User: How does a nanobody grip a site where greasy side chains lie beside polar and charged ones? The target is a bacterial YCII-related domain-containing protein, or possibly one domain of it.

Target sequence: MAYVYLMDNKKALNLETVKKHVQYLKKLDDLGKLVLCGPFTDYDGGMVILECKNIEEARAIAESDPFIKEGYKTFELRTLGIANKENNYGL

Starting nanobody: EVQLQASGGGFVQPGGSLRLSCAASGSTELPNAVGWFRQAPGKEREFVSAILGTSKTYSYYADSVKGRFTISRDNSKNTVYLQMNSLRAEDTATYYCAPTLWSFRAKDYDYWGQGTQVTVSS

Predicted structure:
Amino acid sequence: MAYVYLMDNKKALNLETVKKHVQYLKKLDDLGKLVLCGPFTDYDGGMVILECKNIEEARAIAESDPFIKEGYKTFELRTLGIANKENNYGL
Amino acid sequence: EVQLQASGGGFVQPGGSLRLSCAASGSTELPNAVGWFRQAPGKEREFVSAILGTSKTYSYYADSVKGRFTISRDNSKNTVYLQMNSLRAEDTATYYCAPTLWSFRAKDYDYWGQGTQVTVSS
């Protein structure tokens, strides 16, 4: 089970906050909780895909992200059923 | 505090080429992630291209410039370049470079350095 927090932009970003966000992502990656992340190239915002214990942990992780905690972005949380080659893409 | 300076603009005929340069001012180190944006008169500023990373790099292009523009980084010169080929009149704009702020949207940036003017006209 994967958890995704989708972020929408709320106010202009600055380099200091981006550095905090990147350090936060590195921490998540070191803990084995980060699957993939990035800003969207063709839409506002971006997303972070987590592998963690449950939705409550996923929410706590999102709320602690400097982008969200400091009010630069808002988020929506999604639970993602994994579909890939190993499970025949969910069929 | 880091402002990036764009340079290398000029006048060029349609179909021509220009190379823009992006370097840090007041600092010796260019960010790992740099983007190019442009603003034509009466238009909103828009994303053009970005390069992320220093050794292994990922390059991104707006659809309107894909195949014509190439972004690159020269670590020995601490400079990012935007090679613009097959220029068209609609490429006429002031071009800016900035650290990418985990966004490819100009509206997410609250400050800009000095831009460089590119004018494509016969």
């Amino acid at each position: 089970m994967a958890y995704v927090y989708l972020m929408d932009n709320k106010k202009a970003l600055n380099l200091e906050t981006v550095k905090k966000h990147v350090q936060y992502l590195k921490k998540l990656d070191d803990l084995g909780k980060l699957v993939l992340c990035g800003p969207f190239t063709d839409y506002d915002g971006g997303m972070v895909i987590l592998e963690c214990k449950n939705i409550e942990e996923a929410r706590a992780i999102a709320e602690s992200d400097p982008f969200i905690k400091e009010g630069y972005k808002t988020f929506e949380l999604r639970t993602l059923g994994i579909a890939n080659k190993e499970n025949n893409y969910g069929l | 505090e880091v402002q990036l300076q764009a340079s290398g603009g000029g006048f060029v005929q349609p179909g021509g080429s220009l190379r823009l340069s992006c370097a840090a001012s007041g600092s010796t180190e260019l960010p790992n992630a740099v983007g190019w944006f442009r603003q034509a008169p009466g238009k909103e500023r828009e994303f053009v291209s970005a390069i992320l990373g220093t050794s292994k790099t990922y390059s991104y292009y707006a659809d309107s410039v894909k195949g014509r523009f190439t972004i690159s980084r020269d670590n020995s010169k601490n400079t990012v370049y935007l090679q613009m080929n097959s220029l068209r009149a609609e490429d006429t704009a002031t071009y800016y470079c900035a650290p990418t702020l985990w966004s490819f949207r100009a509206k997410d940036y609250d400050y800009w350095g000095q831009g460089t003017q590119v004018t494509v006209s016969s």

Model: It has to cover the nonpolar surface while giving buried polar groups a partner. The starting design does this mostly with its CDR3 loop, spanning the target's helices, strands and loops. Numbering runs sequentially along each chain, without an antibody scheme. All structures and binding effects here are computed, and none is measured.

User: What does mutating the binder's threonine 100 to leucine do?

Model: It comes out ahead in the prediction and becomes the working design. This CDR3 threonine has no steady target contact, while leucine just grazes the target's Val18. A greasier side chain may suit that helix's edge, but the contact is too light to explain much.

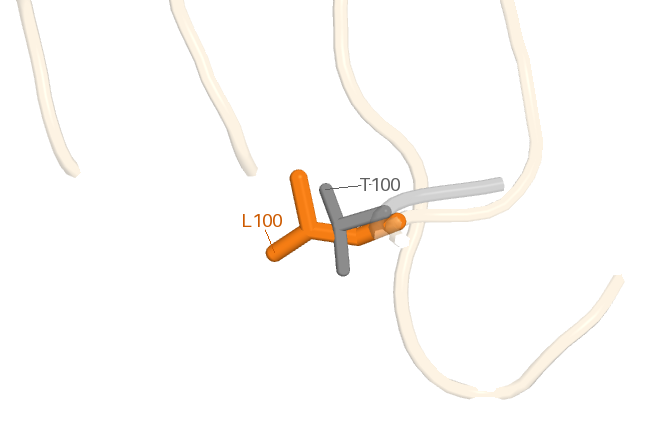
Threonine 100 to leucine, with no target residue near enough to draw; close-ups show old side chains gray, new ones orange and target residues blue. Only one of the repeated predictions is pictured each time, with dashes for its possible hydrogen bonds; only those that persist from model to model count as bonds in the text.

User: And phenylalanine 104 to lysine with lysine 107 to threonine?

Model: The pair is predicted to impair binding severely, leaving no reliable pose. In CDR3, Phe104 rests on the target's Pro39 and Thr41, and Lys107 forms a salt bridge with its Asp44. Losing either the ring or that charge pair could be responsible.

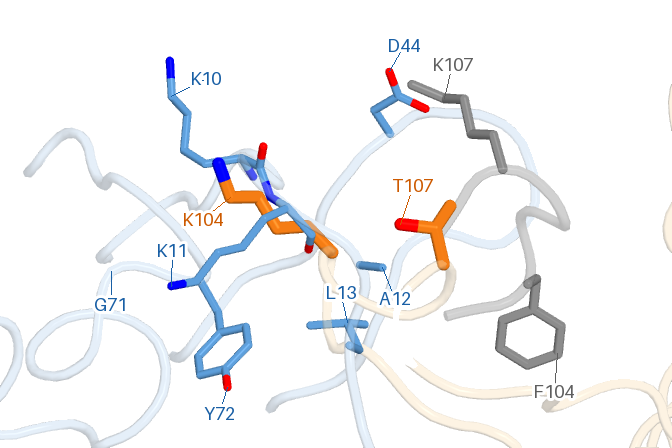
Phenylalanine 104 to lysine and lysine 107 to threonine, overlaid on the earlier pose near target Leu13 and Asp44.

User: What about leucine 101 to phenylalanine, aspartate 108 to arginine and tyrosine 109 to glutamate?

Model: This design comes out far behind in the prediction, with no trustworthy placement. Leu101 normally lies against the target's Leu13, Asn14, Leu15 and Val18. Asp108 hydrogen-bonds to the target's Asn9 and pairs backbone to backbone with Leu13, while Tyr109 only brushes Ala12. Added bulk or altered charge could disturb this stretch of CDR3, but the effects cannot be separated.

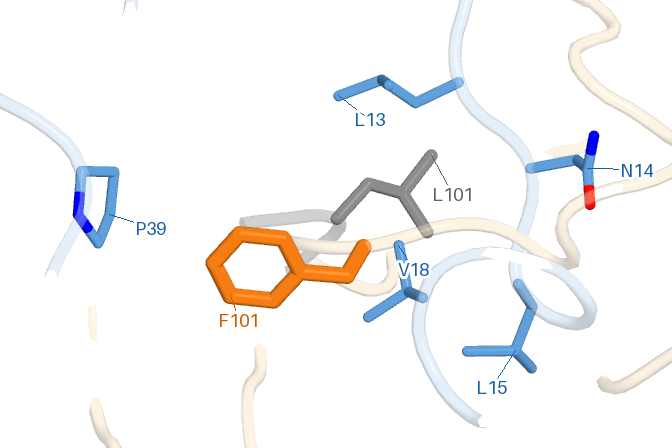
Leucine 101 to phenylalanine, overlaid on the earlier pose beside target Leu13, Leu15 and Val18.

User: How about leucine 100 to phenylalanine, phenylalanine 104 to tryptophan and aspartate 110 to glutamate?

Model: Predicted binding is greatly impaired, and the pose becomes uncertain. All three side chains grow: one near the target's Val18, one on Pro39 and Thr41, and one on Ala12. Crowding is plausible, though where is unclear.

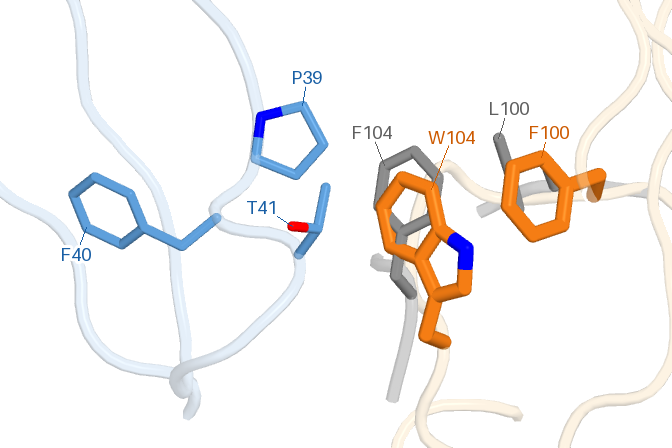
Phenylalanine 104 to tryptophan and leucine 100 to phenylalanine, with target Pro39, Phe40 and Thr41.

User: What happens with tryptophan 102 to histidine plus serine 103 to methionine?

Model: They fall far behind in the prediction, without a dependable pose. Trp102, in CDR3, fills a largely nonpolar pocket formed by the target's Met7, Val18, His21, Leu25, Cys37, Gly38, Pro39 and Phe67. Ser103 only skims Asn9, Leu13 and Pro39. The smaller, more polar histidine probably fills the pocket poorly, although methionine may contribute.

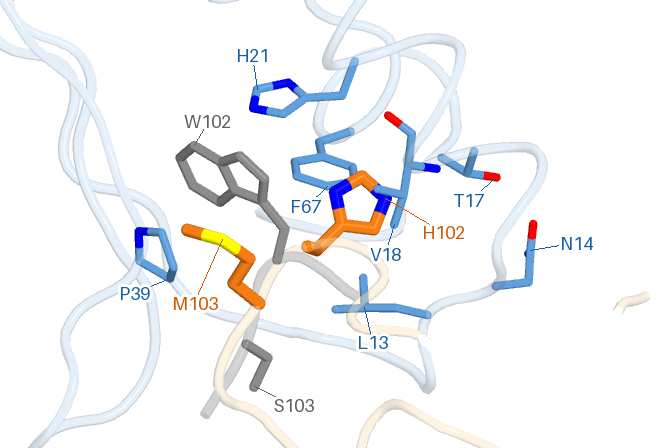
Tryptophan 102 to histidine and serine 103 to methionine, overlaid on the earlier pose near target Val18, His21 and Phe67.

User: And tryptophan 102 to tyrosine alone?

Model: That is predicted to impair binding heavily, and no convincing pose remains. Tyrosine is aromatic, but its single ring likely cannot span the pocket as tryptophan's fused rings do. It would also bring a hydroxyl into greasy surroundings.

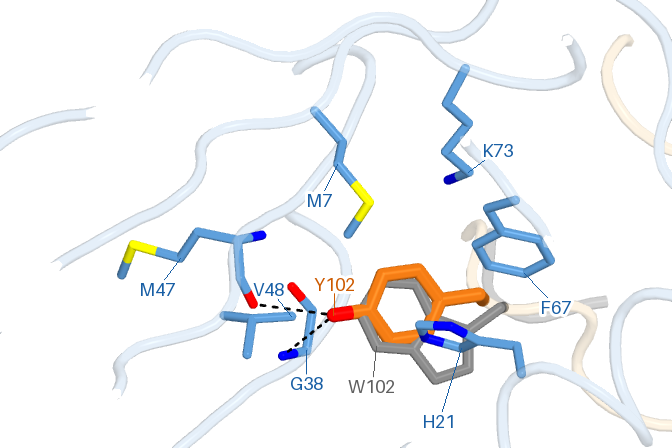
Tryptophan 102 to tyrosine, with target Met7, His21 and Phe67.

User: What about tryptophan 102 to isoleucine?

Model: Isoleucine comes out far behind in the prediction, with the placement unresolved. It is hydrophobic but short and branched, which suggests that the pocket around the target's His21 and Phe67 needs size and shape as well as greasiness.

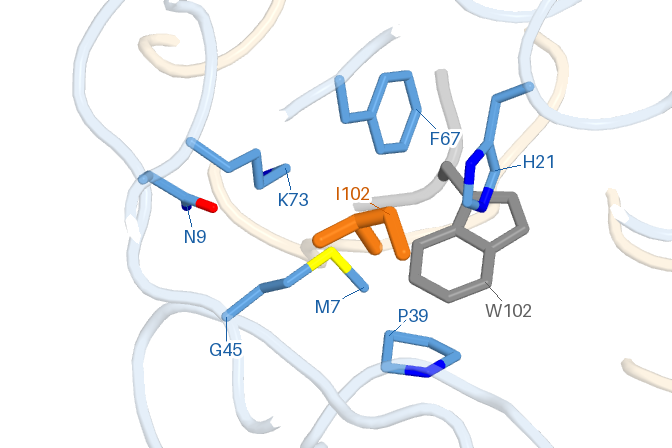
Tryptophan 102 to isoleucine, with target Met7, His21, Pro39 and Phe67.

User: How do proline 99 to phenylalanine and phenylalanine 104 to leucine fare?

Model: Together they are predicted to impair binding sharply, giving no credible pose. Pro99 hardly reaches the target's Leu15, but its rigidity may shape the base of CDR3. Leucine at 104 removes the flat face lying on Pro39 and Thr41. Either could matter.

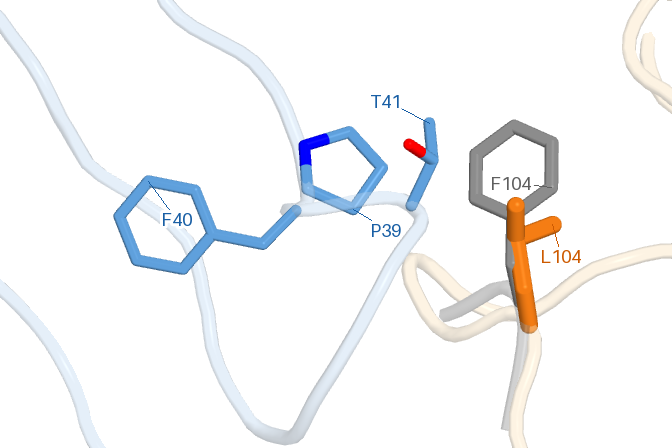
Phenylalanine 104 to leucine, with target Pro39, Phe40 and Thr41.

User: And proline 99 to phenylalanine with leucine 100 to serine and arginine 105 to tryptophan?

Model: The prediction puts this design far behind and cannot place it reliably. Arg105 lies against the target's Tyr43 and forms a salt bridge with Asp44, which tryptophan cannot do. The loop also loses its proline and the leucine near Val18, so no single cause stands out.

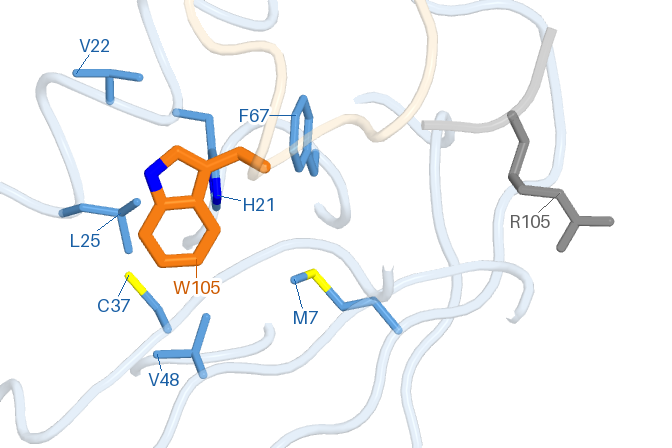
Arginine 105 to tryptophan, overlaid on the earlier pose with target Met7, His21, Leu25 and Phe67.

User: What about asparagine 32 to tyrosine, threonine 57 to isoleucine and aspartate 110 to glutamine?

Model: These are predicted to improve binding, and all three enter the working design. Positions 32 in CDR1 and 57 in CDR2 have no steady target contact before or after. Gln110 touches the target's Ala12 more lightly than aspartate does, and the binder's Arg105 loses its salt bridge to Asp44. The contacts do not explain the gain.

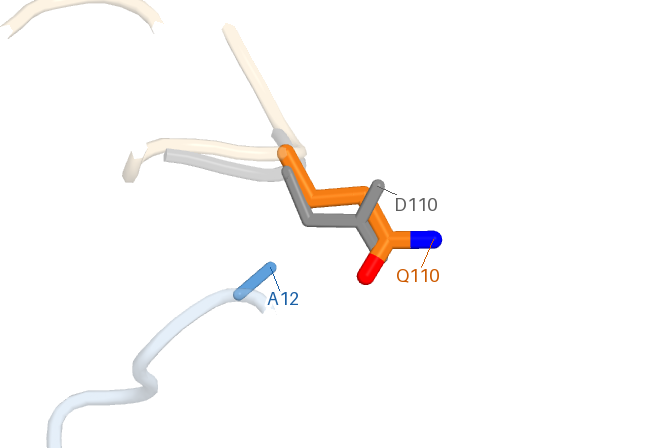
Aspartate 110 to glutamine, beside target Ala12.

User: What comes of tryptophan 102 to isoleucine, lysine 107 to threonine and aspartate 108 to methionine?

Model: The combination comes out far behind in the prediction, lacking a settled pose. Methionine would relieve a close approach of like charges between Asp108 and the target's Asp44, but gives up the carboxylate beside Asn9. Lys107's salt bridge goes too. Isoleucine at 102 is already very costly alone, so this says little about the other two.

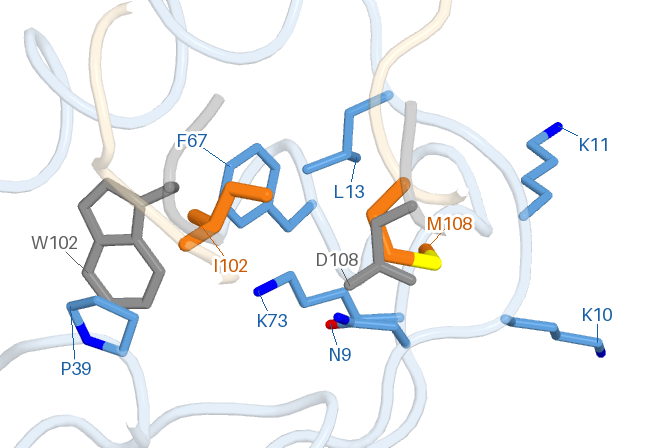
Tryptophan 102 to isoleucine and aspartate 108 to methionine, with target Asn9, Leu13, Pro39 and Phe67.

User: And leucine 100 to isoleucine, lysine 107 to arginine and glutamine 110 to glutamate?

Model: This design is predicted to impair binding. Position 100 now has no steady contact with either side chain, and 110 still grazes the target's Ala12. Arg107 keeps the positive charge but loses lysine's salt bridge to Asp44, which the binder's Arg105 takes over. That exchange may be unfavorable, or the new negative charge at 110 may cost something.

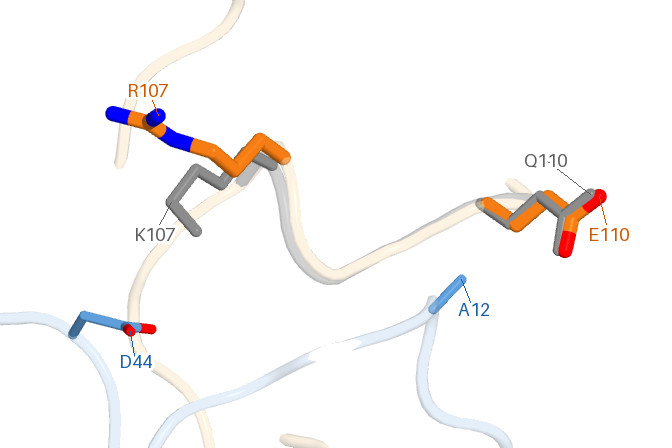
Glutamine 110 to glutamate and lysine 107 to arginine, with target Ala12 and Asp44.

User: How about leucine 100 to valine with phenylalanine 104 to tyrosine?

Model: The pair comes out ahead in the prediction and is carried into the working design. Val100 likewise makes no steady contact. Tyr104 keeps a ring on the target's Pro39 and Thr41, and the binder's Arg105 now leans against Asp44. A hydroxyl may suit this partly polar patch, or valine may settle the loop, but neither mutation can take sole credit.

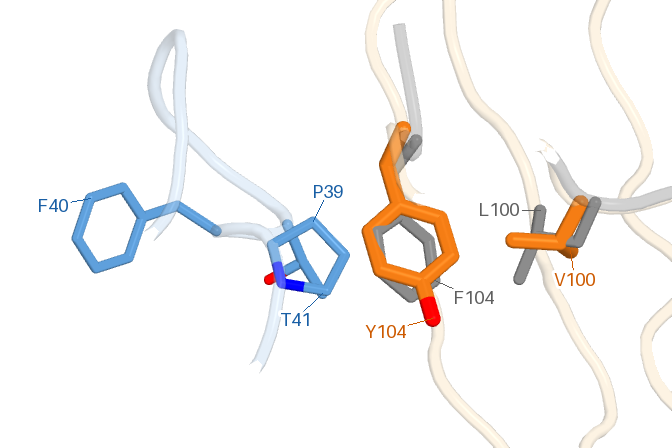
Phenylalanine 104 to tyrosine and leucine 100 to valine, with target Pro39, Phe40 and Thr41.

User: What does tryptophan 102 to phenylalanine do?

Model: It is predicted to impair binding drastically, with no reliable pose. Phenylalanine has no hydroxyl, so polarity alone is unlikely to explain the tyrosine result. Every replacement here is smaller than tryptophan, pointing to an underfilled pocket.

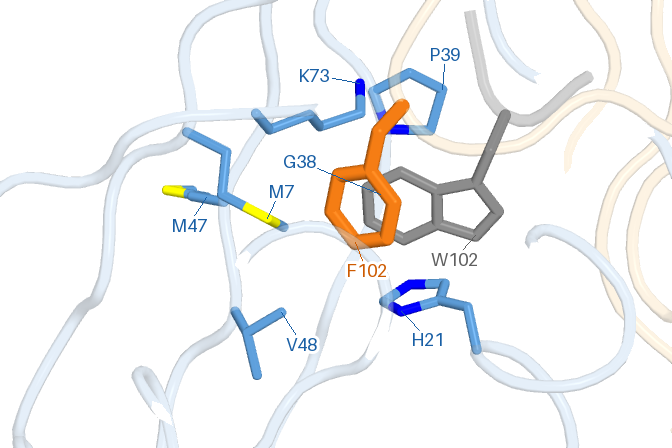
Tryptophan 102 to phenylalanine, with target Met7, His21, Gly38 and Pro39.

User: And tyrosine 104 to valine?

Model: Valine lands far behind in the prediction, and the placement becomes doubtful. Aromatic rings stack well on proline, and this short side chain probably cannot cover the target's Pro39 and Thr41. As a lone mutation, it shows that position 104 matters in itself.

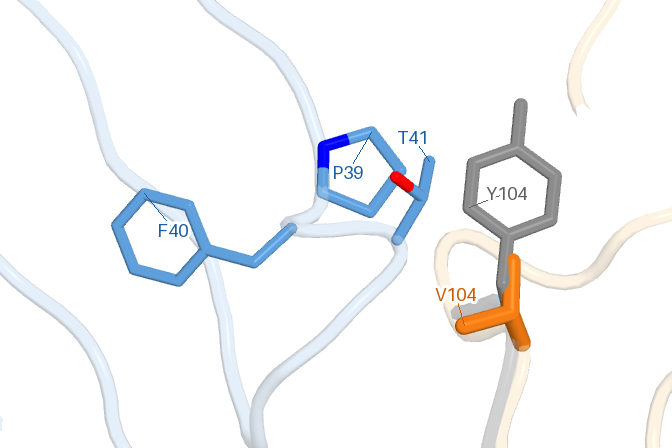
Tyrosine 104 to valine, with target Pro39, Phe40 and Thr41.

User: What about tyrosine 104 to phenylalanine with aspartate 108 to threonine?

Model: A large impairment of binding is predicted, without a trustworthy pose. Phenylalanine sits on the target's Pro39 and Thr41 in earlier working designs, so suspicion falls mainly on threonine. It may fail to reproduce aspartate's hydrogen bond to Asn9, though it is not isolated here.

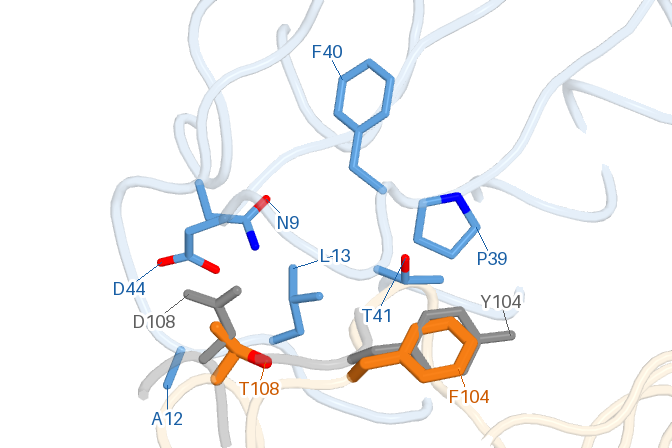
Aspartate 108 to threonine and tyrosine 104 to phenylalanine, with target Asn9, Leu13, Pro39 and Thr41.

User: And aspartate 108 to tryptophan?

Model: It comes out far behind in the prediction, with no secure placement. Aspartate fits against the target's Asn9 and hydrogen-bonds to it. A bulky ring probably disrupts that fit, and may displace the backbone pairing with Leu13 as well.

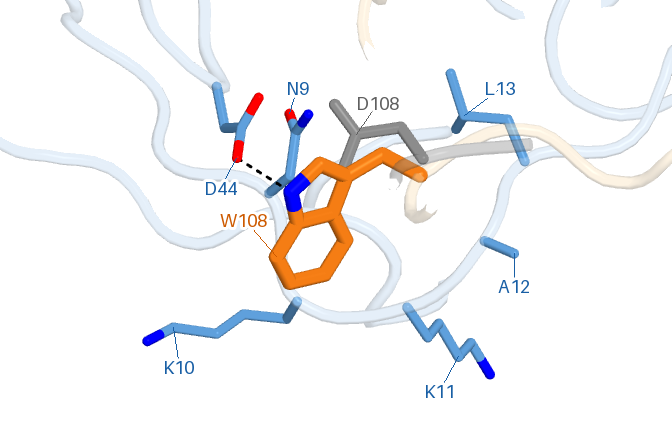
Aspartate 108 to tryptophan, with target Asn9, Ala12, Leu13 and Asp44.

User: Which design is best overall?

Model: The one carrying asparagine 32 to tyrosine, threonine 57 to isoleucine, threonine 100 to valine, phenylalanine 104 to tyrosine and aspartate 110 to glutamine. It comes out far ahead of the start in the prediction, though its modelled interface is only moderately confident.

Final sequence: EVQLQASGGGFVQPGGSLRLSCAASGSTELPYAVGWFRQAPGKEREFVSAILGTSKIYSYYADSVKGRFTISRDNSKNTVYLQMNSLRAEDTATYYCAPVLWSYRAKDYQYWGQGTQVTVSS

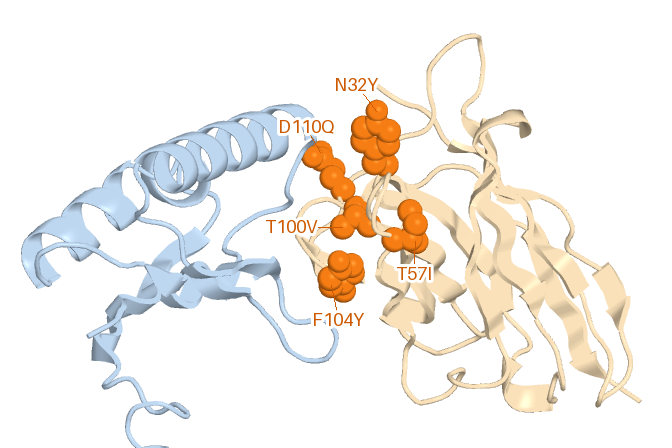
The final complex, with the target pale blue, the binder pale orange and side chains that differ from the start as orange spheres.

User: What does this target want from a binder?

Model: The predictions favor a CDR3 with tryptophan at 102 filling the nonpolar pocket, tyrosine or phenylalanine at 104 on the target's Pro39 and Thr41, and aspartate at 108 bonding to Asn9. Lone mutations support the importance of all three positions. The best design also keeps Leu101 against the target's Leu13 to Leu15 and Val18, Arg105 on Tyr43 and Asp44, and Lys107 paired with Asp44, although these are only ever changed in combinations.

The predicted gains come with changes at the margins, such as leucine or valine at 100, while the core chemistry stays intact. The predictions argue against shrinking 102, removing the ring at 104 or replacing the aspartate at 108 and, less firmly, against losing Pro99 or Lys107.